# Exploring an antibody interface with an S4 domain protein

The target is an RNA-binding S4 domain-containing protein from Actinomycetes, possibly a single domain of it. The binding site is mostly loops, bordered by a little helix and strand.

Target sequence: MNDVPVKLPIRLGQFLKLANLAESGAHARELVENGDVLLNGAPCTQRGKQLTEGDKVSAHGETITVVAE

Starting antibody Fv: VH: QVQLVQSGAEVKKPGASVKVSCKASGYTFTDLLIHWVRQAPGQGLEWMGWIFPLKGKTNFAQIFQGRVTLTRDTSISTAYMDLNRLKSDDTAVYYCARPLLTKDNTNGNTLGVWGAGTTVTVSS VL: DIQMTQSPSSLSASVGDRVTITCQASQDISKKLNWYQQQPGKAPKLLIYDATSLHTGVPSRFSGSGSGTDFTFTISSLQPEDIGTYYCQQYSTGVTFGGGTKLEIK

Computed backbone of the complex, before any changes:
């Protein structure tokens, strides 16, 4: 089960850190800018993208689902 | 104004390959995916895959794995779809499409801009 | 893979009628569903995204509802220019289109 409960709204960059897909803000920014983060299976280069319940965020071959607390 | 301009109709024999082009204008080509969707005569829409022009990353529908190649040339803002080992049931209109880009939705899987389509006919 | 079952496959209606088209997903897709219109001889056109959001420039007679597995697309008062085929499309896992609903005017 790869679900991470979070308070919504949350931005992509914040979620990457919260879910341990990125080690730091700088790491999250680099992943996003390089197109290495998938949102629902598609590259997302907007670190400020607001996530919604059911969004699937992928990095490093790992996929985490956004679930509302 | 955003446009996707596709290459012209193709007639091919079984076993051949086809390469369809999709030239983008009116936005920064490397910012957004190009999706490929086909439609056989009288049939529905079938997603084939996408390419992310920034680094050339691709993703394909499983049924097209090994038969489709997606490429791009960023110097001319053009994406390409190659389909090999053509069969008669590959006869279809092939569309390129780009994601919607708005303040409200920047989802890479919501196809807001479409090319006019390229008819590929495969006949013996 | 997520299967999208669209109903009906075709329908014929009169100008002014209320038209309802449904899509059912084989598993929960939240609101990760879009609706497209394809008029004869033309490329598809986005109408509704994320189940309920109306794309810019789309007339307000078009609406969408649903979440999870069951989704509805409605035209409140059918106009002659609404002829075409309507497709739903999910993006929760991969990308899958419904089979389409061909809408004809009586």
């Amino acid at each position: 089960m790869n679900d991470v409960p979070v308070k919504l709204p949350i931005r992509l960059g914040q979620f990457l850190k919260l879910a341990n897909l990125a080690e730091s803000g700088a790491h999250a920014r680099e992943l996003v800018e390089n197109g290495d983060v998938l949102l629902n299976g598609a590259p997302c280069t907007q670190r400020g993208k607001q996530l919604t319940e059911g969004d699937k965020v992928s990095a490093h071959g790992e996929t985490i689902t956004v679930v509302a607390e | 104004q955003v446009q996707l301009v596709q290459s012209g109709a193709e007639v091919k024999k079984p076993g051949a390959s086809v390469k369809v082009s999709c030239k983008a204008s009116g936005y920064t080509f490397t910012d957004l995916l190009i999706h490929w969707v086909r439609q056989a005569p009288g049939q529905g829409l079938e997603w084939m895959g996408w390419i992310f022009p920034l680094k050339g990353k691709t993703n394909f529908a499983q049924i097209f794995q090994g038969r489709v190649t997606l490429t791009r040339d960023t110097s001319i803002s053009t994406a390409y779809m190659d389909l090999n080992r053509l069969k008669s049931d590959d006869t279809a209109v092939y569309y390129c499409a780009r994601p919607l880009l708005t303040k409200d939705n920047t989802n890479g899987n919501t196809l807001g801009v479409w090319g006019a389509g390229t008819t590929v006919t495969v006949s013996s | 893979d997520i299967q999208m079952t669209q109903s009906p496959s075709s329908l014929s209606a009169s100008v002014g009628d209320r038209v309802t088209i449904t899509c059912q997903a084989s598993q929960d897709i939240s609101k990760k569903l879009n609706w497209y219109q394809q008029q004869p001889g033309k490329a598809p056109k986005l109408l509704i995204y994320d189940a309920t959001s109306l794309h810019t420039g789309v007339p307000s007679r078009f609406s969408g509802s649903g979440s999870g597995t069951d989704f509805t697309f409605t035209i409140s008062s059918l106009q002659p220019e609404d002829i075409g085929t309507y497709y739903c499309q999910q993006y929760s896992t991969g990308v899958t289109f419904g089979g389409g609903t061909k809408l004809e005017i009586k």

Numbering runs sequentially along each chain, without an antibody scheme. The site lies between target Glu33 and Lys56, facing the antibody's binding loops, or CDRs.

All structures and binding effects here are computed predictions, with no laboratory measurement behind them. Each variant is compared with its parent, the best design so far.

## 1. Heavy-chain Asn109Leu

Asn109Leu, in CDR-H3, is predicted to be strongly deleterious. The asparagine hydrogen-bonds to the backbone of target Asn40, and with leucine the model finds no reliable binding arrangement. Leucine is similar in size but nonpolar, so the missing bond is a likely cause.

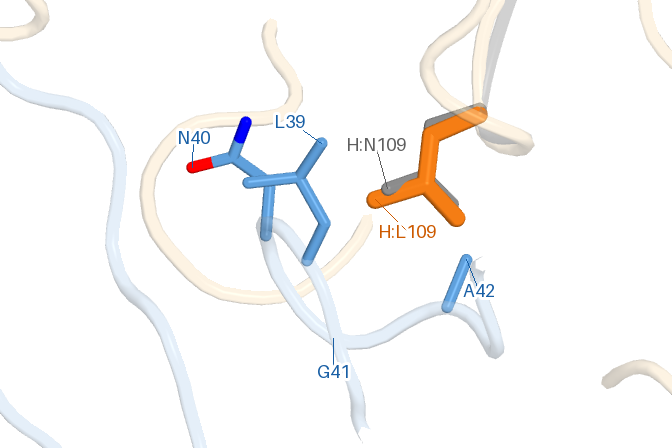
Heavy-chain Asn109Leu overlaid on the parent's pose, with the old side chain gray, the new one orange, and target Leu39 through Ala42 blue. Here and below, any dashes link polar atoms that lie close in one sampled model; the description keeps to bonds found in a majority of the models.

## 2. Heavy-chain Thr106Gly

This CDR-H3 variant comes out far behind in the prediction. Threonine rests against target Gln46, whereas the glycine variant cannot be placed with confidence. Removing the side chain probably costs that packing and may loosen the loop.

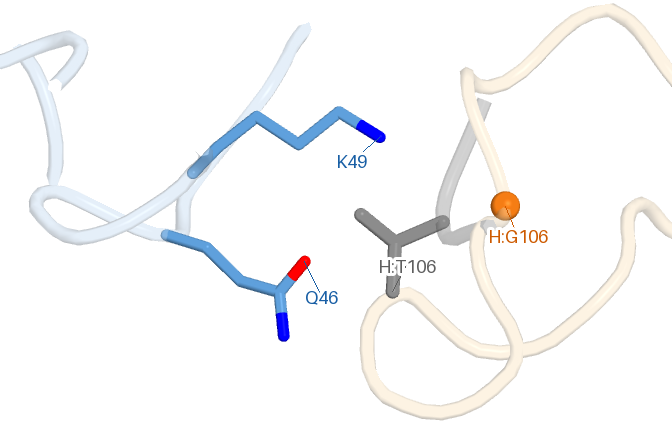
Heavy-chain Thr106Gly overlaid on the parent's pose, with target Gln46 and Lys49.

## 3. Light-chain Lys32His

Lys32His, in CDR-L1, makes a better predicted binder and becomes the parent. Lysine forms a salt bridge with target Asp55 and hydrogen-bonds to target Thr52 and the Glu53 backbone. Histidine instead lies against target Gly54 and Asp55, hydrogen-bonding to the latter. A compact ring may suit this strand better than a long, flexible charge.

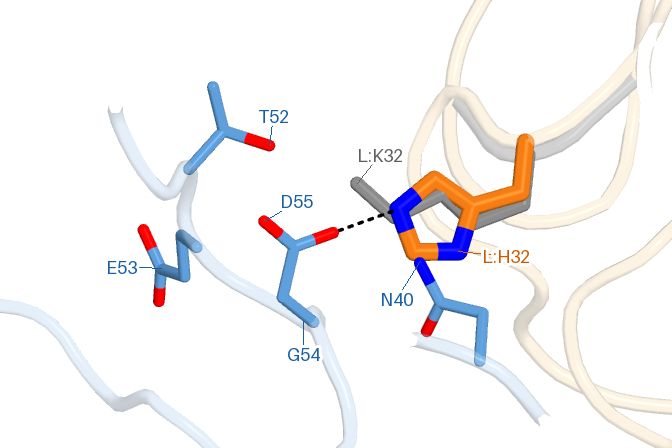
Light-chain Lys32His with target Asn40 and Thr52 through Asp55.

## 4. Heavy-chain Lys57Met

With Lys57Met in CDR-H2, the antibody is less likely to bind, by the model. Lysine only grazes target Leu38, and methionine only grazes target Pro43. The cost may be indirect: heavy-chain Lys55 and light-chain His32 lose packing, and light-chain Ser92 loses its backbone hydrogen bond to target Lys56.

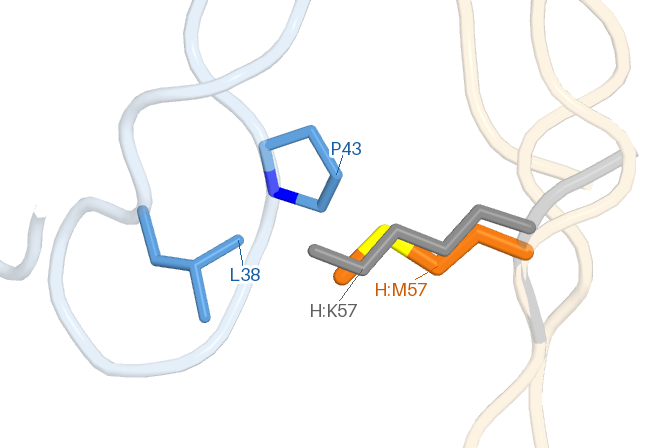
Heavy-chain Lys57Met with target Leu38 and Pro43.

## 5. Heavy-chain Asn105Ile

Asn105Ile, in CDR-H3, gives a much poorer predicted binder. Asparagine brushes target Lys49, and isoleucine makes similarly faint contact with target Gln46 and Lys49, while light-chain Ser92 loses its backbone bond. A hydrophobic group may fit these polar neighbors badly, though the contacts hardly explain so large a drop.

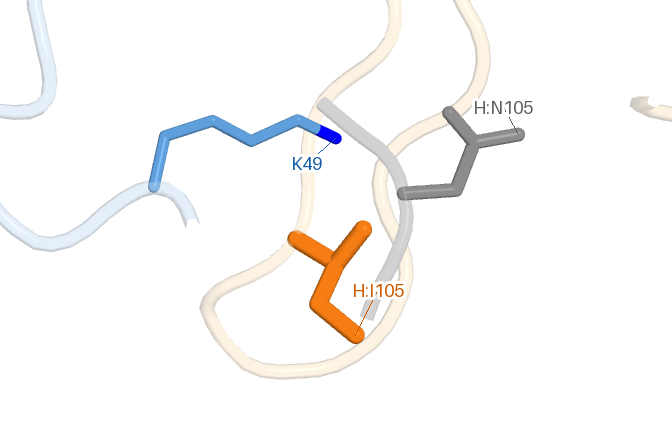
Heavy-chain Asn105Ile with target Lys49.

## 6. Light-chain Ser92Thr

The prediction puts this CDR-L3 replacement far behind. Serine's backbone hydrogen-bonds to target Lys56, but threonine merely skims target Asn40 and Lys56. Light-chain Thr93 also loses its bond to that lysine, and light-chain His32 its packing against target Asp55. Branching beside the backbone may shift the loop.

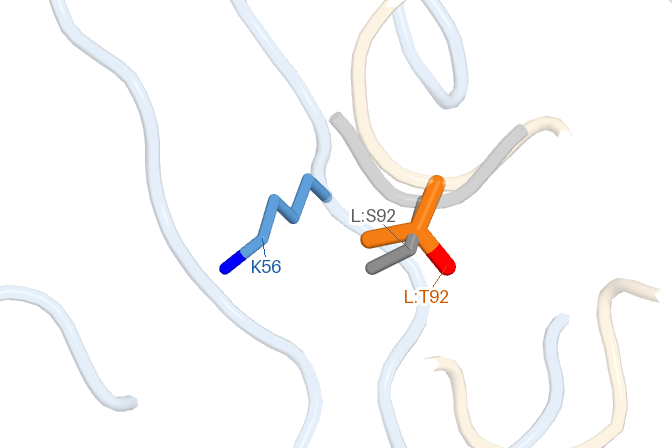
Light-chain Ser92Thr with target Lys56.

## 7. Heavy-chain Phe52Val

Phe52Val, in CDR-H2, is predicted to be highly deleterious. Phenylalanine covers target Pro43 and Thr45, and with valine no dependable complex emerges. Aromatic rings pack well against proline, and valine is probably too small to substitute.

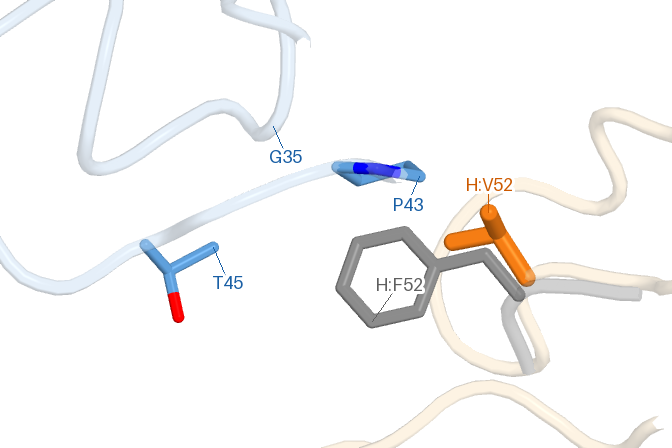
Heavy-chain Phe52Val overlaid on the parent's pose, with target Gly35, Pro43 and Thr45.

## 8. Light-chain Tyr91Phe

A poorer predicted binder results from Tyr91Phe in CDR-L3. Both rings sit against target Asn40, but the backbone bond from light-chain Ser92 to target Lys56 disappears. Tyrosine's hydroxyl, the only chemical difference, may help position the loop.

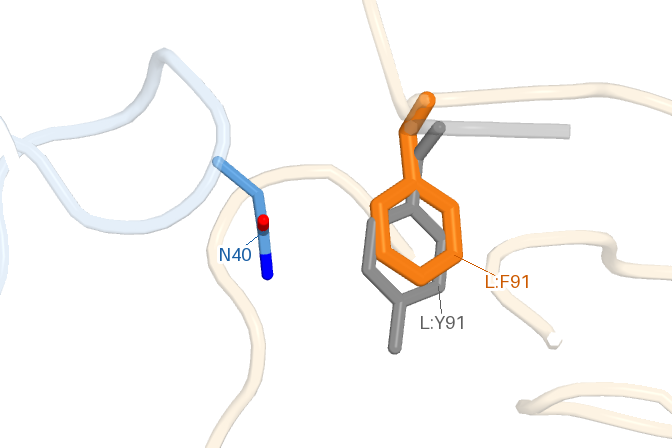
Light-chain Tyr91Phe with target Asn40.

## 9. Light-chain Tyr91Ser

Tyr91Ser leaves the antibody far less likely to bind, by the model. Tyrosine's packing against target Asn40 dwindles to a slight touch, and light-chain Ser92 and Thr93 both lose their bonds to target Lys56. A hydroxyl without the ring appears insufficient.

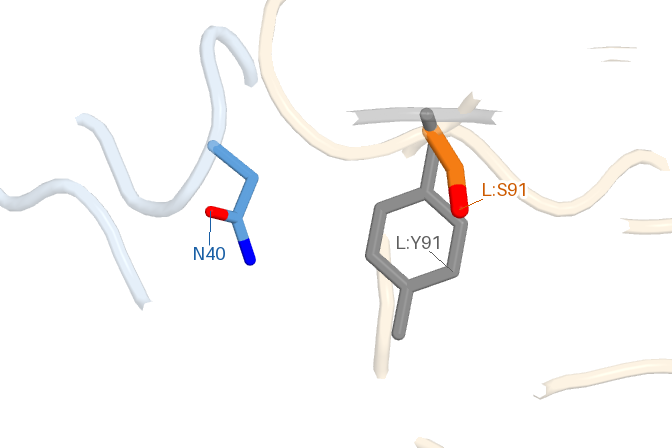
Light-chain Tyr91Ser with target Asn40.

## 10. Heavy-chain Asn107Glu

Asn107Glu, in CDR-H3, is predicted to be beneficial and joins light-chain Lys32His in the parent. Asparagine has no consistent target contact, while glutamate hydrogen-bonds to target Asn40. The extra carbon plausibly brings a good hydrogen-bond acceptor within reach.

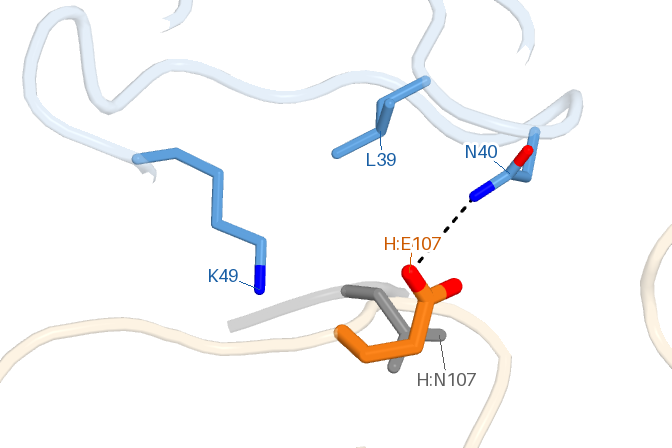
Heavy-chain Asn107Glu with target Leu39, Asn40 and Lys49.

## 11. Light-chain Tyr91Ile

Tyr91Ile falls far behind the new parent in the prediction. Isoleucine scarcely reaches target Asn40, where tyrosine packs, and light-chain Ser92 again loses its backbone bond. Hydrophobic bulk apparently cannot stand in for a flat ring, since phenylalanine is the mildest of these three replacements.

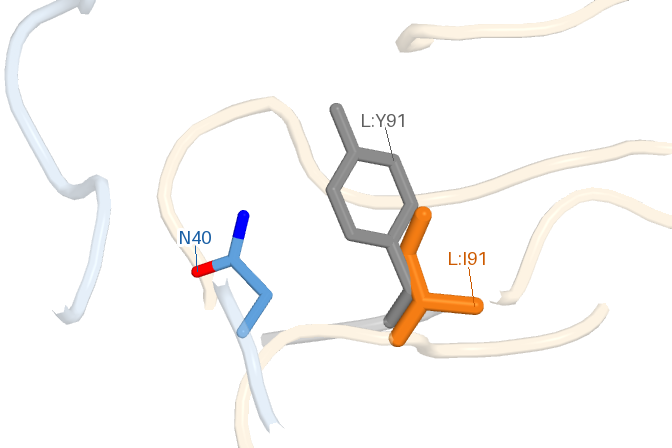
Light-chain Tyr91Ile with target Asn40.

## 12. Light-chain Ser30Asp

This CDR-L1 variant is a much poorer predicted binder. Serine hydrogen-bonds to the backbone of target Glu53, whereas aspartate simply leans on target Gly54. Aspartate lacks serine's hydrogen-bond donor, and its charge may be unwelcome near acidic target Glu53 and Asp55.

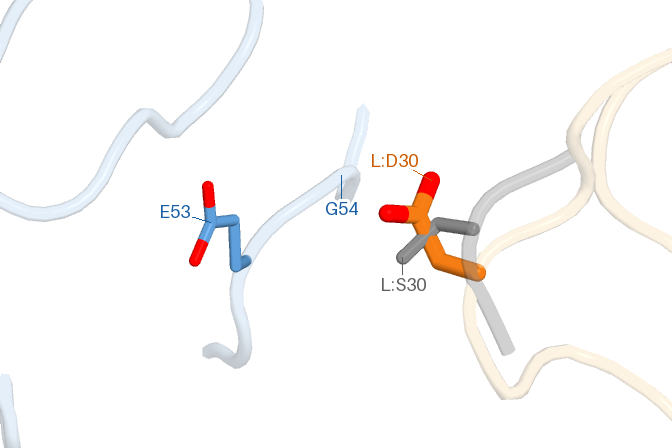
Light-chain Ser30Asp with target Glu53 and Gly54.

## 13. Heavy-chain Phe52Ile

By the model, Phe52Ile makes binding far less likely. Isoleucine keeps the contact with target Pro43 but loses target Thr45. Light-chain Gly94 gains a backbone-to-backbone bond with target Asn40, yet heavy-chain Glu107 and light-chain Ser92 and Thr93 lose their hydrogen bonds. As with valine, a smaller side chain seems unable to seat the interface as the ring does.

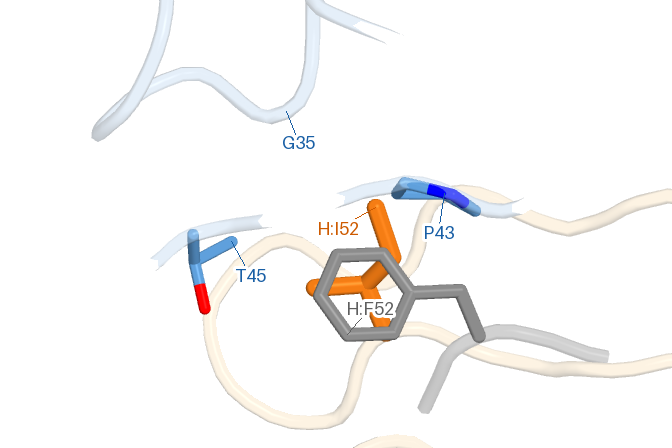
Heavy-chain Phe52Ile with target Gly35, Pro43 and Thr45.

## 14. Light-chain Ser92Arg

Ser92Arg is predicted to be severely deleterious. Serine's backbone bond to target Lys56 gives way to a bond to the target Gly54 backbone, plus packing against both residues. However, arginine puts a positive charge beside that lysine, and light-chain His32 loses packing against target Asp55. Repulsion and added bulk probably outweigh the new contacts.

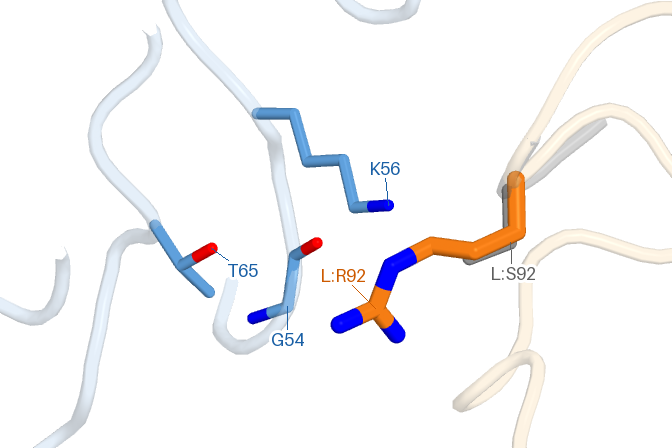
Light-chain Ser92Arg with target Gly54, Lys56 and Thr65.

## 15. Heavy-chain Leu101Glu

Leu101Glu, in CDR-H3, comes out ahead in the prediction and is carried forward. Neither residue contacts the target consistently, but the backbones of heavy-chain Thr102 and Asn105 gain hydrogen bonds to target Gln46. That asparagine also bonds to target Lys49. Glutamate may act indirectly, favoring a loop shape that lets its neighbors engage.

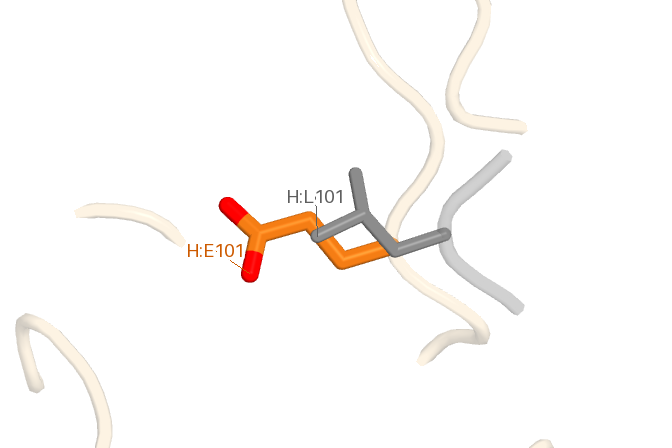
Heavy-chain Leu101Glu, with no target residue near enough to draw.

## 16. Heavy-chain Asn105Glu

Asn105Glu yields a poorer predicted binder. In this parent, the asparagine hydrogen-bonds to target Gln46, Lys49 and the Gln50 backbone. Glutamate only brushes that lysine despite their opposite charges, and heavy-chain Thr102 and Glu107 lose their bonds. Like isoleucine, it lacks the amide that both donates and accepts hydrogen bonds, which may matter here.

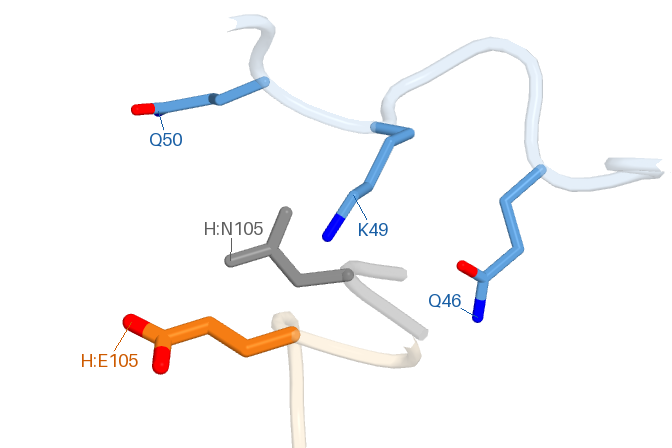
Heavy-chain Asn105Glu with target Gln46, Lys49 and Gln50.

## 17. Heavy-chain Thr102Tyr

Thr102Tyr, in CDR-H3, is predicted to be neutral, so the parent stays. Both residues bond to target Gln46 through their own backbone, which may explain the tolerance. Heavy-chain Asp104 gains packing against target Gly48, while heavy-chain Asn105 loses its packing against target Lys49 and its bond to target Gln50.

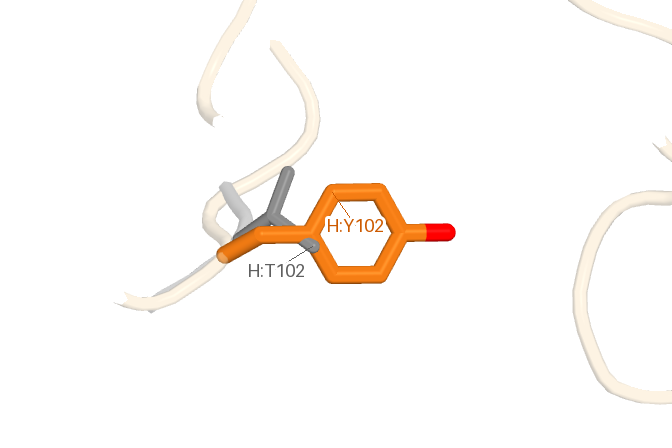
Heavy-chain Thr102Tyr, with no target residue near enough to draw.

## What this target wants from a binder

The best design combines light-chain Lys32His with heavy-chain Leu101Glu + Asn107Glu. It is a far better predicted binder than the start, with a confidently modelled interface.

Final sequence: VH: QVQLVQSGAEVKKPGASVKVSCKASGYTFTDLLIHWVRQAPGQGLEWMGWIFPLKGKTNFAQIFQGRVTLTRDTSISTAYMDLNRLKSDDTAVYYCARPLETKDNTEGNTLGVWGAGTTVTVSS VL: DIQMTQSPSSLSASVGDRVTITCQASQDISKHLNWYQQQPGKAPKLLIYDATSLHTGVPSRFSGSGSGTDFTFTISSLQPEDIGTYYCQQYSTGVTFGGGTKLEIK

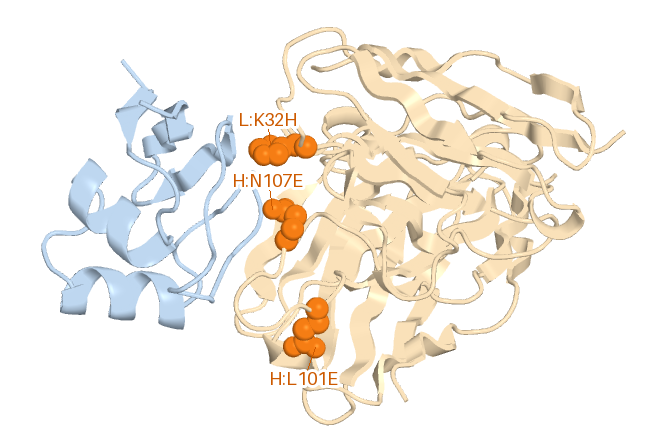
The final complex, with the target pale blue, the antibody pale orange, and side chains that differ from the start as orange spheres.

The predictions favor two aromatic anchors: heavy-chain Phe52 against target Pro43 and Thr45, and light-chain Tyr91 against target Asn40. Heavy-chain Leu33 and Trp50 also meet that proline, though no variant tests them.

In CDR-H3, they favor polar side chains: heavy-chain Asn105 and Thr106 around target Gln46 and Lys49, heavy-chain Glu107 and Asn109 at target Asn40, and heavy-chain Glu101 as apparent indirect support. Along target Glu53 to Lys56, they favor compact hydrogen-bonding residues: light-chain Ser30, His32 and Ser92, alongside the unvaried light-chain Thr93.

The model disfavors shrinking the aromatic anchors, stripping polar contacts from CDR-H3, enlarging light-chain Ser92, and placing like charges beside target Glu53 or Lys56. The light-chain hydrogen bonds to target Lys56 look worth preserving, since many poorer predicted binders lose at least one.